The target is methylated-DNA--protein-cysteine methyltransferase from Ligilactobacillus.

Target sequence: MNSTINTQIYYSPLGKLLLASNGQSLIGCWFEDQKYYAAGLCQTQMRDQQDHVLKQAALWLDQYFAGQNPGAGFVHLDPQVTEFRRSVLTALQQVLYGKVISYQDLAAQVKTPAVSSKYARSVAGAVAHNPLSIFIPCHRVVGSDGSLTGYAGGIERKKALLKLEQRKR

Starting minibinder sequence: MTEEEERALEEFRANLPRLLREFEGLPGPEGKVAFLRELLRRAGPLAARAFLFWIEVVMPEDAPLAERARREAVRDGEIEE

Co-folded model of the target and the binder:
Amino acid sequence: MNSTINTQIYYSPLGKLLLASNGQSLIGCWFEDQKYYAAGLCQTQMRDQQDHVLKQAALWLDQYFAGQNPGAGFVHLDPQVTEFRRSVLTALQQVLYGKVISYQDLAAQVKTPAVSSKYARSVAGAVAHNPLSIFIPCHRVVGSDGSLTGYAGGIERKKALLKLEQRKR
Amino acid sequence: MTEEEERALEEFRANLPRLLREFEGLPGPEGKVAFLRELLRRAGPLAARAFLFWIEVVMPEDAPLAERARREAVRDGEIEE
């Protein structure tokens, strides 16, 4: 059986998002001009077709961009990354809506045998290669001094996402 | 979220780029406020809040007009706080 990847464009106030599903889980969400756009997906397996996962992802984004905090488990996420990066992204999912974490503190929360400060650079790499923008909140990771440092989708988008999460409903 | 709110958000999502372009193209503050008040009246409350937020983020120079439109609509009983 062919491994089909369904894709759909979500039109957000911050630009187009490419959503990707394997039929069971959301495996991708990228801003149209971000770094590492669609990384790890085989273009020959992609088709422009909605499925149940993509519909639920769009509903999740509708709530998020409406200033709501959508519930965990509303969309099943399955980032197609290395085991180490998956552990970083799992820890990142625990950063609460409206809160931020430093790279160093995120490294400390990764459930591996590694010492947190020793692996801060590898953690930054995992954050930068997050294939599920917004759904896995890499925009909530900042420098120890509070600086925004970088974002695969660009600093202006990071500012906007953080501002959205700070507004009173 | 109710099924009605879901439907309203889906329709809002489908139209958001057009609505933002239309708003951006309006020539002055009174026209922009009138546009926003009309949108507030016909959109569900969640979609209305989302649109006002996105004016604040994407067009920050127009954020005072979005706040004015919301306040005037609440004052006149067209929407709830």
């Amino acid at each position: 059986m062919n491994s089909t990847i369904n894709t759909q464009i979500y039109y957000s106030p911050l630009g187009k998002l490419l959503l990707a599903s394997n039929g069971q889980s959301l495996i991708g969400c990228w801003f149209e001009d971000q770094k590492y756009y669609a990384a790890g997906l085989c273009q020959t397996q992609m088709r422009d077709q909605q499925d149940h996962v993509l519909k639920q992802a769009a509903l999740w984004l509708d709530q998020y961009f409406a200033g709501q905090n959508p519930g965990a488990g509303f969309v099943h996420l399955d980032p197609q990354v290395t085991e180490f990066r998956r552990s970083v992204l799992t820890a990142l999912q625990q950063v609460l809506y409206g809160k931020v974490i430093s790279y160093q503190d995120l490294a400390a929360q990764v459930k591996t045998p590694a010492v947190s400060s020793k692996y801060a650079r590898s953690v930054a790499g995992a954050v930068a290669h997050n294939p599920l923008s917004i759904f896995i909140p890499c925009h909530r990771v900042v420098g120890s001094d509070g600086s925004l440092t970088g974002y695969a989708g660009g600093i202006e988008r990071k500012k906007a996402l953080l501002k959205l999460e700070q507004r009173k409903r | 979220m109710t099924e009605e709110e879901e439907r309203a958000l889906e329709e809002f999502r489908a139209n958001l780029p057009r609505l933002l372009r239309e708003f951006e193209g309006l020539p002055g503050p009174e026209g922009k406020v009138a546009f926003l008040r009309e949108l507030l009246r016909r959109a569900g409350p969640l979609a209305a809040r989302a649109f006002l937020f996105w004016i604040e983020v994407v067009m920050p120079e127009d954020a005072p007009l979005a706040e004015r439109a919301r306040r005037e609509a609440v004052r006149d009983g067209e929407i709830e706080e």

All structures and binding changes described here are computational predictions, and none was observed experimentally.

The first variant, Arg49Leu in the binder's third helix, was predicted to be beneficial. Arginine had only grazed the target's Ala66 and Arg167, whereas leucine packed against Ala66. A compact hydrophobic side chain probably suited the alanine's methyl group better, and removing a positive charge near the target's Arg167 may also have helped. This variant became the baseline.

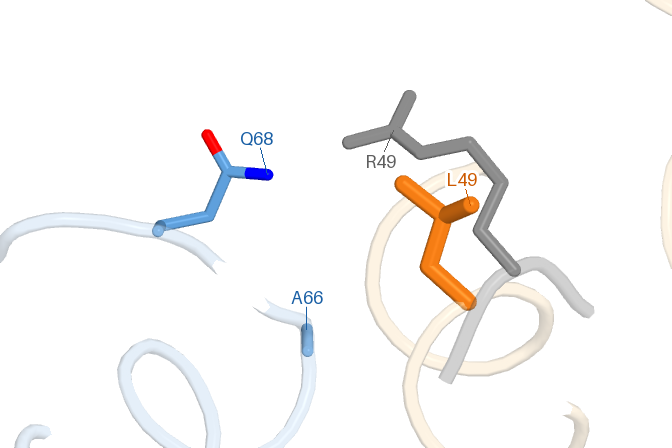
Arg49Leu beside the target's Ala66 and Gln68, with the old side chain in gray, the new one in orange and target residues in blue. In every panel, a dashed line is a polar contact in that particular model; some don't hold up in repeat predictions, and the text doesn't count them.

Leu16Ile and Pro17Tyr, made together in the first helix, were expected to enhance affinity. Neither leucine nor isoleucine at position 16 held a steady target contact in this comparison. Proline at 17 had none either, but tyrosine reached the target's Tyr11. The added aromatic packing was a plausible source of the gain, although the edits were not tested separately. Both were carried forward.

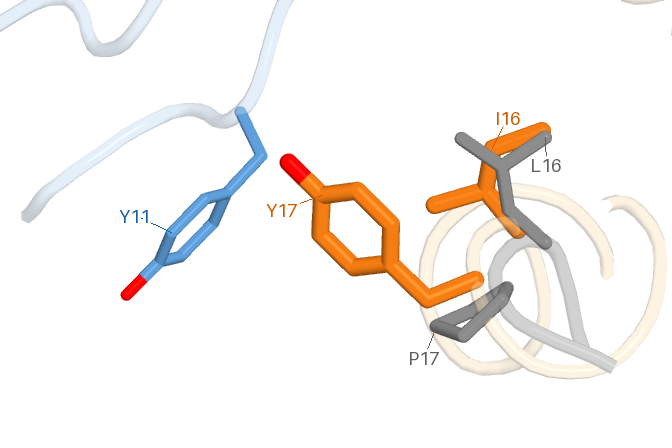
Pro17Tyr and Leu16Ile with the target's Tyr11.

With Leu40Phe and Ala50Ser, predicted affinity increased. Position 40, in the second helix, had no stable contact with the target before or after, and serine at 50 lay against the target's Ala66 just as alanine had. The contacts did not explain the improvement. Both edits joined the baseline.

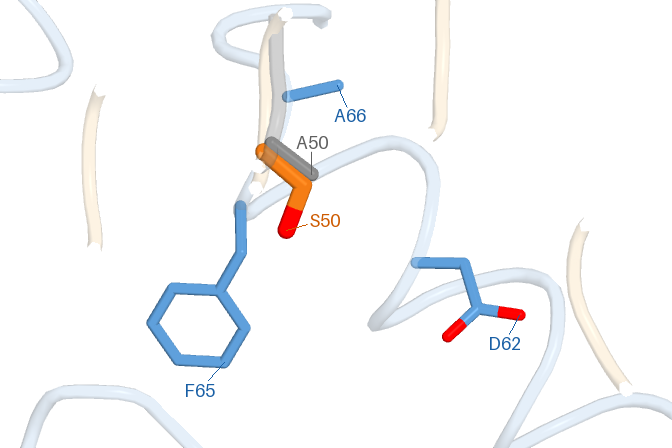
Ala50Ser with the target's Asp62, Phe65 and Ala66.

The pairing of Glu6Val with Tyr17Trp was predicted to be neutral. Valine preserved the packing that glutamate had made on the target's Leu59, while tryptophan lost the contact with the target's Tyr11. Either that contact was dispensable here, or a hydrophobic valine beside leucine made up for its loss. The baseline was unchanged.

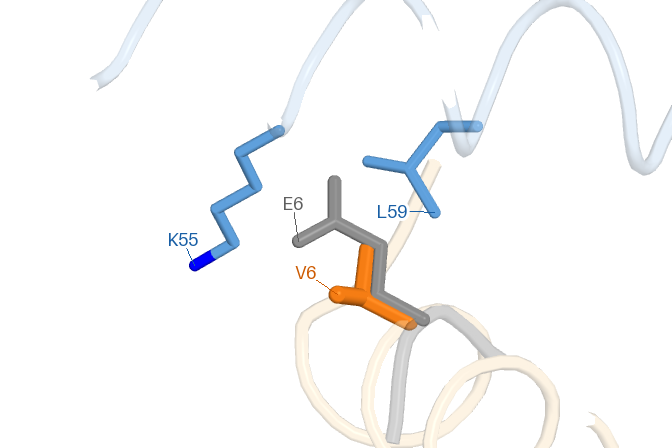
Glu6Val with the target's Lys55 and Leu59.

A variant carrying Tyr17Leu and Glu80Ser was expected to be a weaker binder than the baseline. Leucine still packed on the target's Tyr11, though without an aromatic ring or a hydroxyl group. In the binder's terminal loop, serine lost the backbone hydrogen bond that had linked Glu80 to the target's Arg169. Either change could have been responsible, and neither was kept.

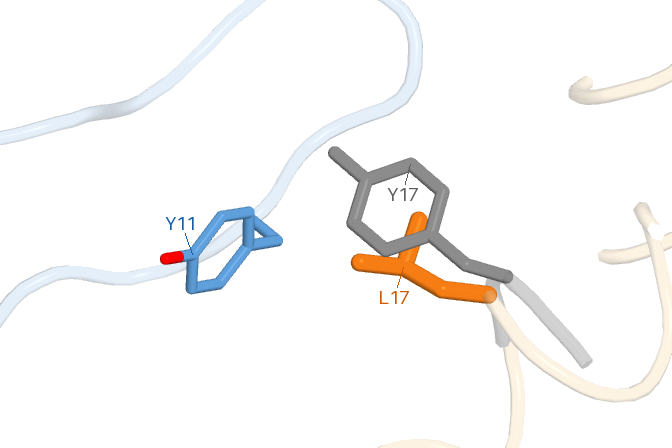
Tyr17Leu with the target's Tyr11.

Glu56Asp and Glu80Asp together left predicted affinity about the same. In the third helix, the shorter aspartate at 56 maintained the salt bridge to the target's Arg167, suggesting that charge mattered more there than reach. Aspartate at 80 lost the hydrogen bond to the target's Arg169 at no evident net cost, which cast suspicion on Tyr17Leu in the preceding variant. The baseline stood.

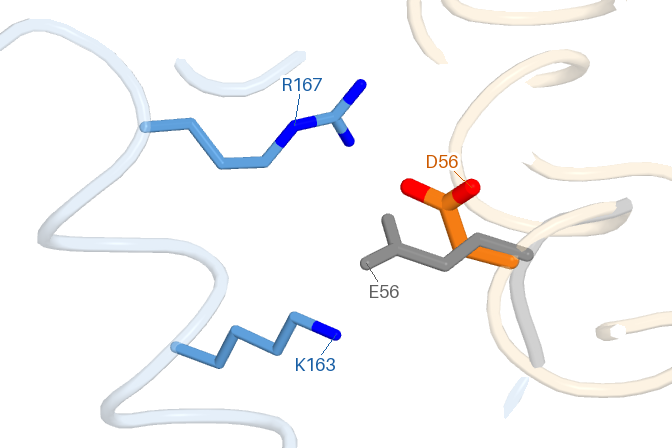
Glu56Asp with the target's Lys163 and Arg167.

The combination of Arg13Ala and Phe53Trp was far inferior by the score. Arg13 had packed on the target's Tyr10 and Asp62 and formed a salt bridge with the latter. Alanine touched the target's Asp62 and Ala66 but could not pair charges. Phe53 had rested on a hydrophobic patch formed by the target's Pro13, Phe65 and Leu164, whereas tryptophan lay against Lys163, Leu164 and Arg167 in a different binding pose. The lost ion pair, a ring too bulky for the patch, or both may have displaced the binder. Both edits were discarded.

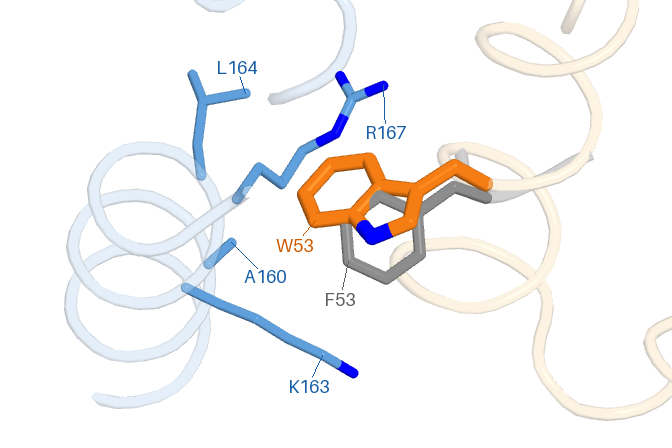
Phe53Trp with the target's Ala160, Lys163, Leu164 and Arg167, the old binder laid onto the new pose.

When Tyr17Leu was combined with Glu56Arg, predicted affinity decreased sharply. Leucine again kept contact with the target's Tyr11, but arginine at 56 replaced a salt bridge with a positive charge close to the target's Arg167. The binder's Arg13 also lost its packing on the target's Asp62. Since the earlier variant with Tyr17Leu had suffered less, repulsion at position 56 probably deepened the loss. The baseline was retained.

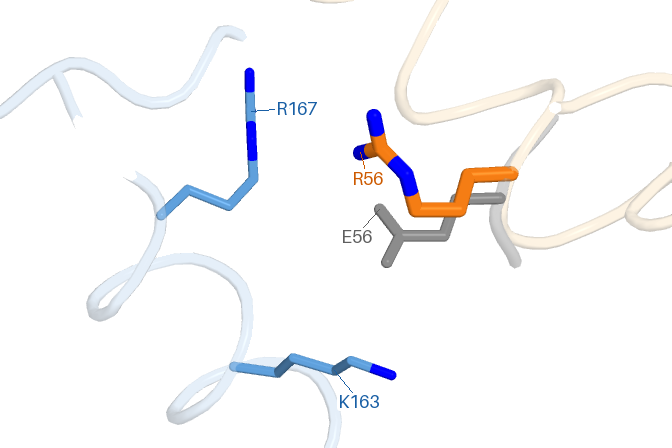
Glu56Arg with the target's Lys163 and Arg167.

Glu80Gln and Glu81Asp, at the binder's C-terminus, were predicted to be neutral as a pair. Glutamine gave up the backbone hydrogen bond and only brushed the target's Arg169. Position 81, which had scarcely reached that arginine, gained packing and a salt bridge with the target's Lys168. The changes may have canceled, or contacts between exposed chain ends may simply have been worth little. Neither edit was adopted.

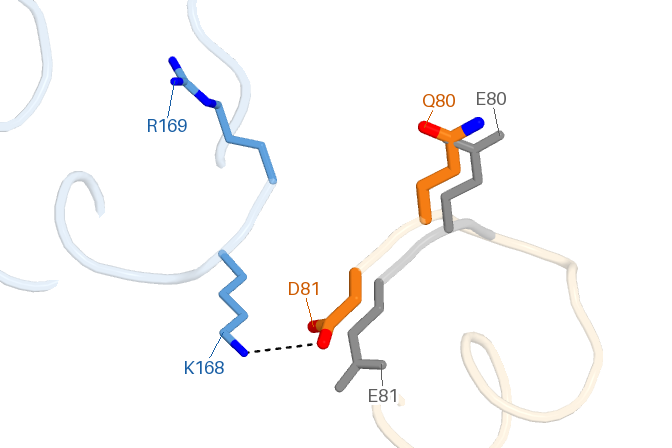
Glu81Asp and Glu80Gln with the target's Lys168 and Arg169.

Leu46Trp with Glu56Lys was expected to reduce affinity. Leucine had packed on the target's Ala66 and Gln68, while the larger tryptophan met Gly67 and Arg169 instead, and the binder sat in a different pose. Lysine at 56 lost the salt bridge to the target's Arg167 and found no lasting replacement. Added bulk and reversed charge were both plausible causes, and the variant was set aside.

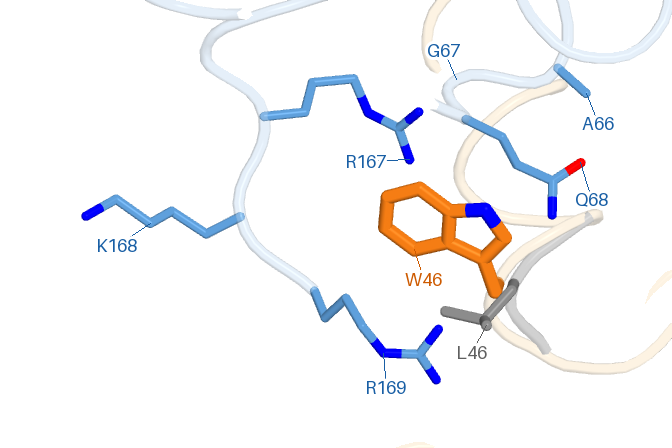
Leu46Trp with the target's Ala66, Gly67, Gln68, Arg167, Lys168 and Arg169, the old binder laid onto the new pose.

The variant with Leu49Val and Glu81Lys was inferior by the score. Valine still touched the target's Ala66, and lysine packed on the target's Arg169. Elsewhere, the binder's Leu9 gained contact with the target's Ala66 and its Phe53 with the target's Leu14 and Ala160, while its Val57 left the target's Pro13. These shifts offered no clear explanation. Valine's lower helix propensity, or a lysine beside the target's basic tail, might have been unfavorable. The baseline remained in place.

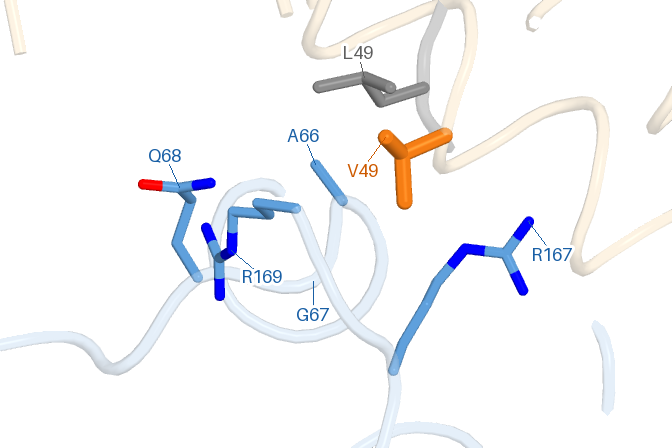
Leu49Val with the target's Ala66, Gly67, Gln68, Arg167 and Arg169.

Together, Tyr17Pro and Glu80Ile were predicted to be deleterious. Restoring the original proline removed the packing on the target's Tyr11, and isoleucine lost the hydrogen bond to the target's Arg169. Other variants had shed that bond without a net penalty, so position 17 was the likelier cause, perhaps in part because proline constrains a helical backbone. Neither edit was carried forward.

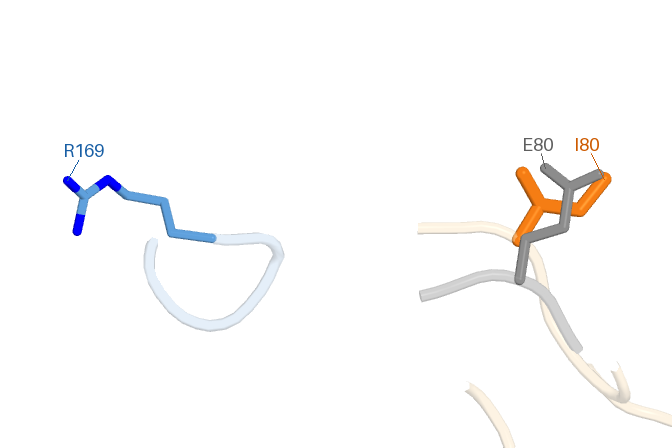
Glu80Ile with the target's Arg169.

Glu10Leu combined with Glu56Pro was expected to be a much weaker binder. Position 10 lost only a marginal contact with the target's Lys55. Proline at 56 abolished the salt bridge to the target's Arg167, and the pose changed. Because proline lacks the amide hydrogen needed for helical hydrogen bonding, it may also have distorted the third helix, which supplied much of the interface. The baseline was kept.

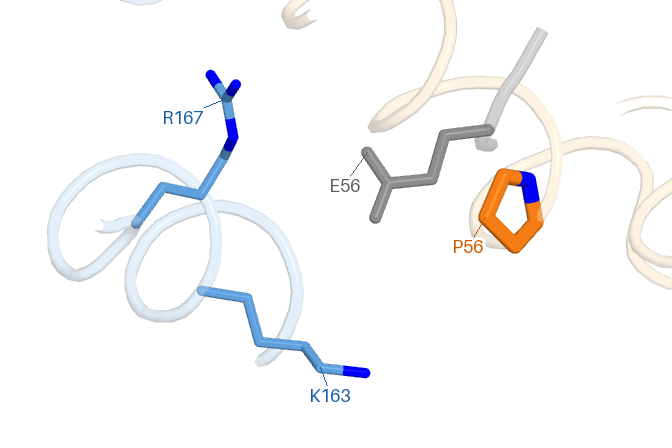
Glu56Pro with the target's Lys163 and Arg167.

A variant bearing Leu19Tyr and Trp54Met was superior by the score. Position 19, in the first helix, made no steady target contact with either residue. Tryptophan at 54 had spread across the target's Tyr11, Ser12 and Pro13, whereas methionine packed on Pro13 alone.

The first helix also changed its contacts. The binder's Ile16 now packed on the target's Tyr11, its Tyr17 hydrogen-bonded to the backbone of the target's Ser12, and its Glu6 formed a salt bridge with the target's Lys55. In exchange, the binder's Met1, Glu6 and Arg13 lost packing on the target's Gln63, Leu59 and Asp62, respectively. The slimmer, flexible methionine may have made room for this arrangement, although an indirect effect of Tyr19 could not be excluded. The variant became the new baseline.

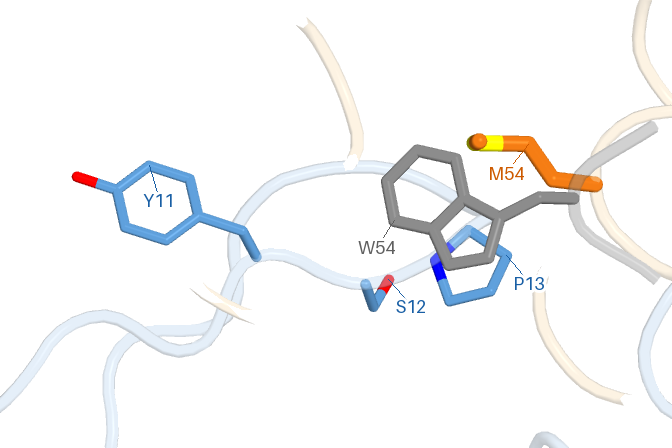
Trp54Met with the target's Tyr11, Ser12 and Pro13.

With Tyr17Arg and Glu56Asp, predicted affinity decreased. In this baseline, Tyr17 packed on the target's Tyr11, Gly15 and Lys16 and hydrogen-bonded to the backbone of Ser12, Gly15 and Lys16. Arginine lost this network and brought a like charge near the target's Lys16. Aspartate at 56 formed salt bridges with the target's Lys163 and Arg167 and had been tolerated earlier, so the loss probably arose at position 17. Both edits were dropped.

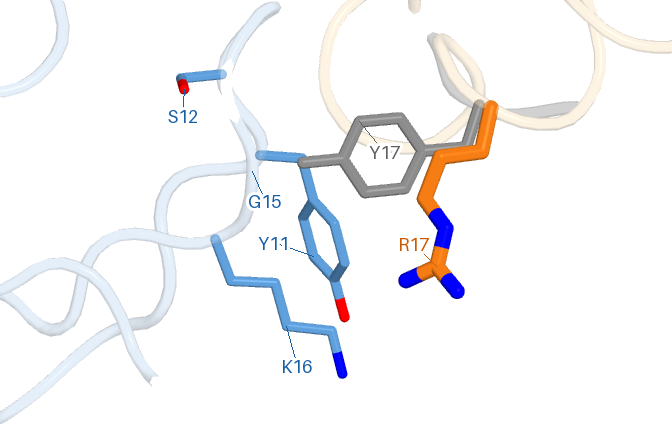
Tyr17Arg with the target's Tyr11, Ser12, Gly15 and Lys16.

Met1Leu, at the binder's N-terminus, was predicted to be neutral. Both side chains made only glancing contact with the target's Leu59, so exchanging one hydrophobic residue for another presumably had little to alter. The edit was not retained.

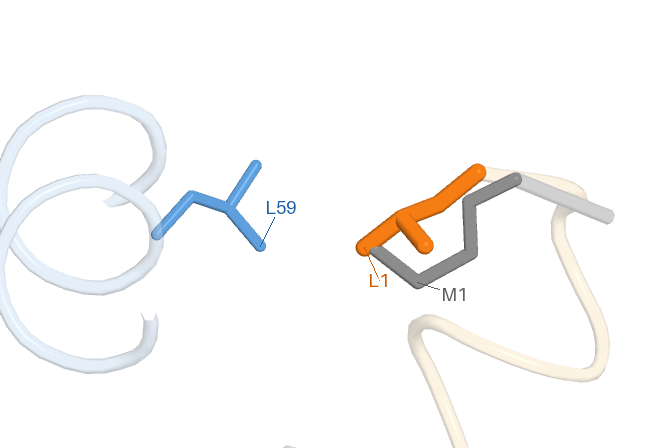
Met1Leu with the target's Leu59.

The best design overall therefore carried Leu16Ile, Pro17Tyr, Leu19Tyr, Leu40Phe, Arg49Leu, Ala50Ser and Trp54Met. It was expected to be a much stronger binder than the starting design, and its interface was modeled with confidence.

Final minibinder sequence: MTEEEERALEEFRANIYRYLREFEGLPGPEGKVAFLRELFRRAGPLAALSFLFMIEVVMPEDAPLAERARREAVRDGEIEE

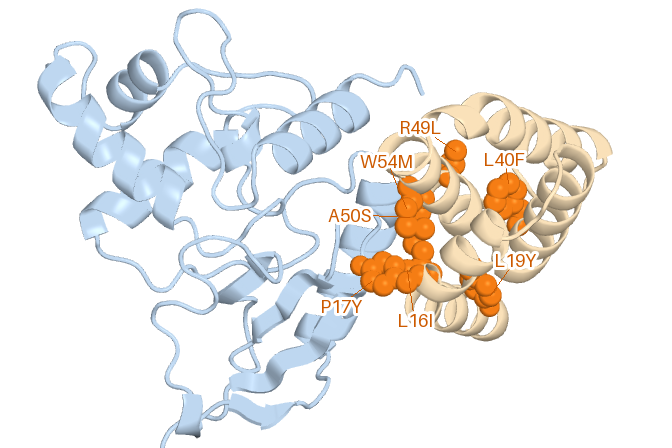
The whole final complex, with the target in pale blue, the binder in pale orange and the side chains that differ from the start as orange spheres.

The predictions favored a binder that covered the target's hydrophobic patch with moderately sized side chains from its third helix. Phe53 lay at the center, against the target's Pro13, Leu14, Phe65, Ala160 and Leu164. Around it, the binder's Met54 and Val57 met the target's Pro13 and Leu14, its Leu46 and Leu49 covered the target's Ala66, and its small Ser50 sat against the target's Phe65. On the first helix, the preferred residues were Ile16, beside the target's Tyr11 and Pro13, and Tyr17, whose ring and hydroxyl suited a site offering both packing and backbone hydrogen bonds.

Complementary charges flanked this core. The predictions favored an acid at binder position 56, either glutamate or aspartate, facing the target's Arg167, and arginine at 13 facing the target's Asp62. Glu6 paired with the target's Lys55 in the final design, although valine had been tolerated there earlier. Edits confined to the binder's termini made little predicted difference.

The features to avoid, inferred mostly from paired edits, were positive charge at binder positions 17 or 56, proline at either, and smaller aliphatic replacements for Arg13, Tyr17 or Leu49. The predictions also leaned against tryptophan at 46, 53 or 54, where leucine, phenylalanine and methionine appeared to fit the target better.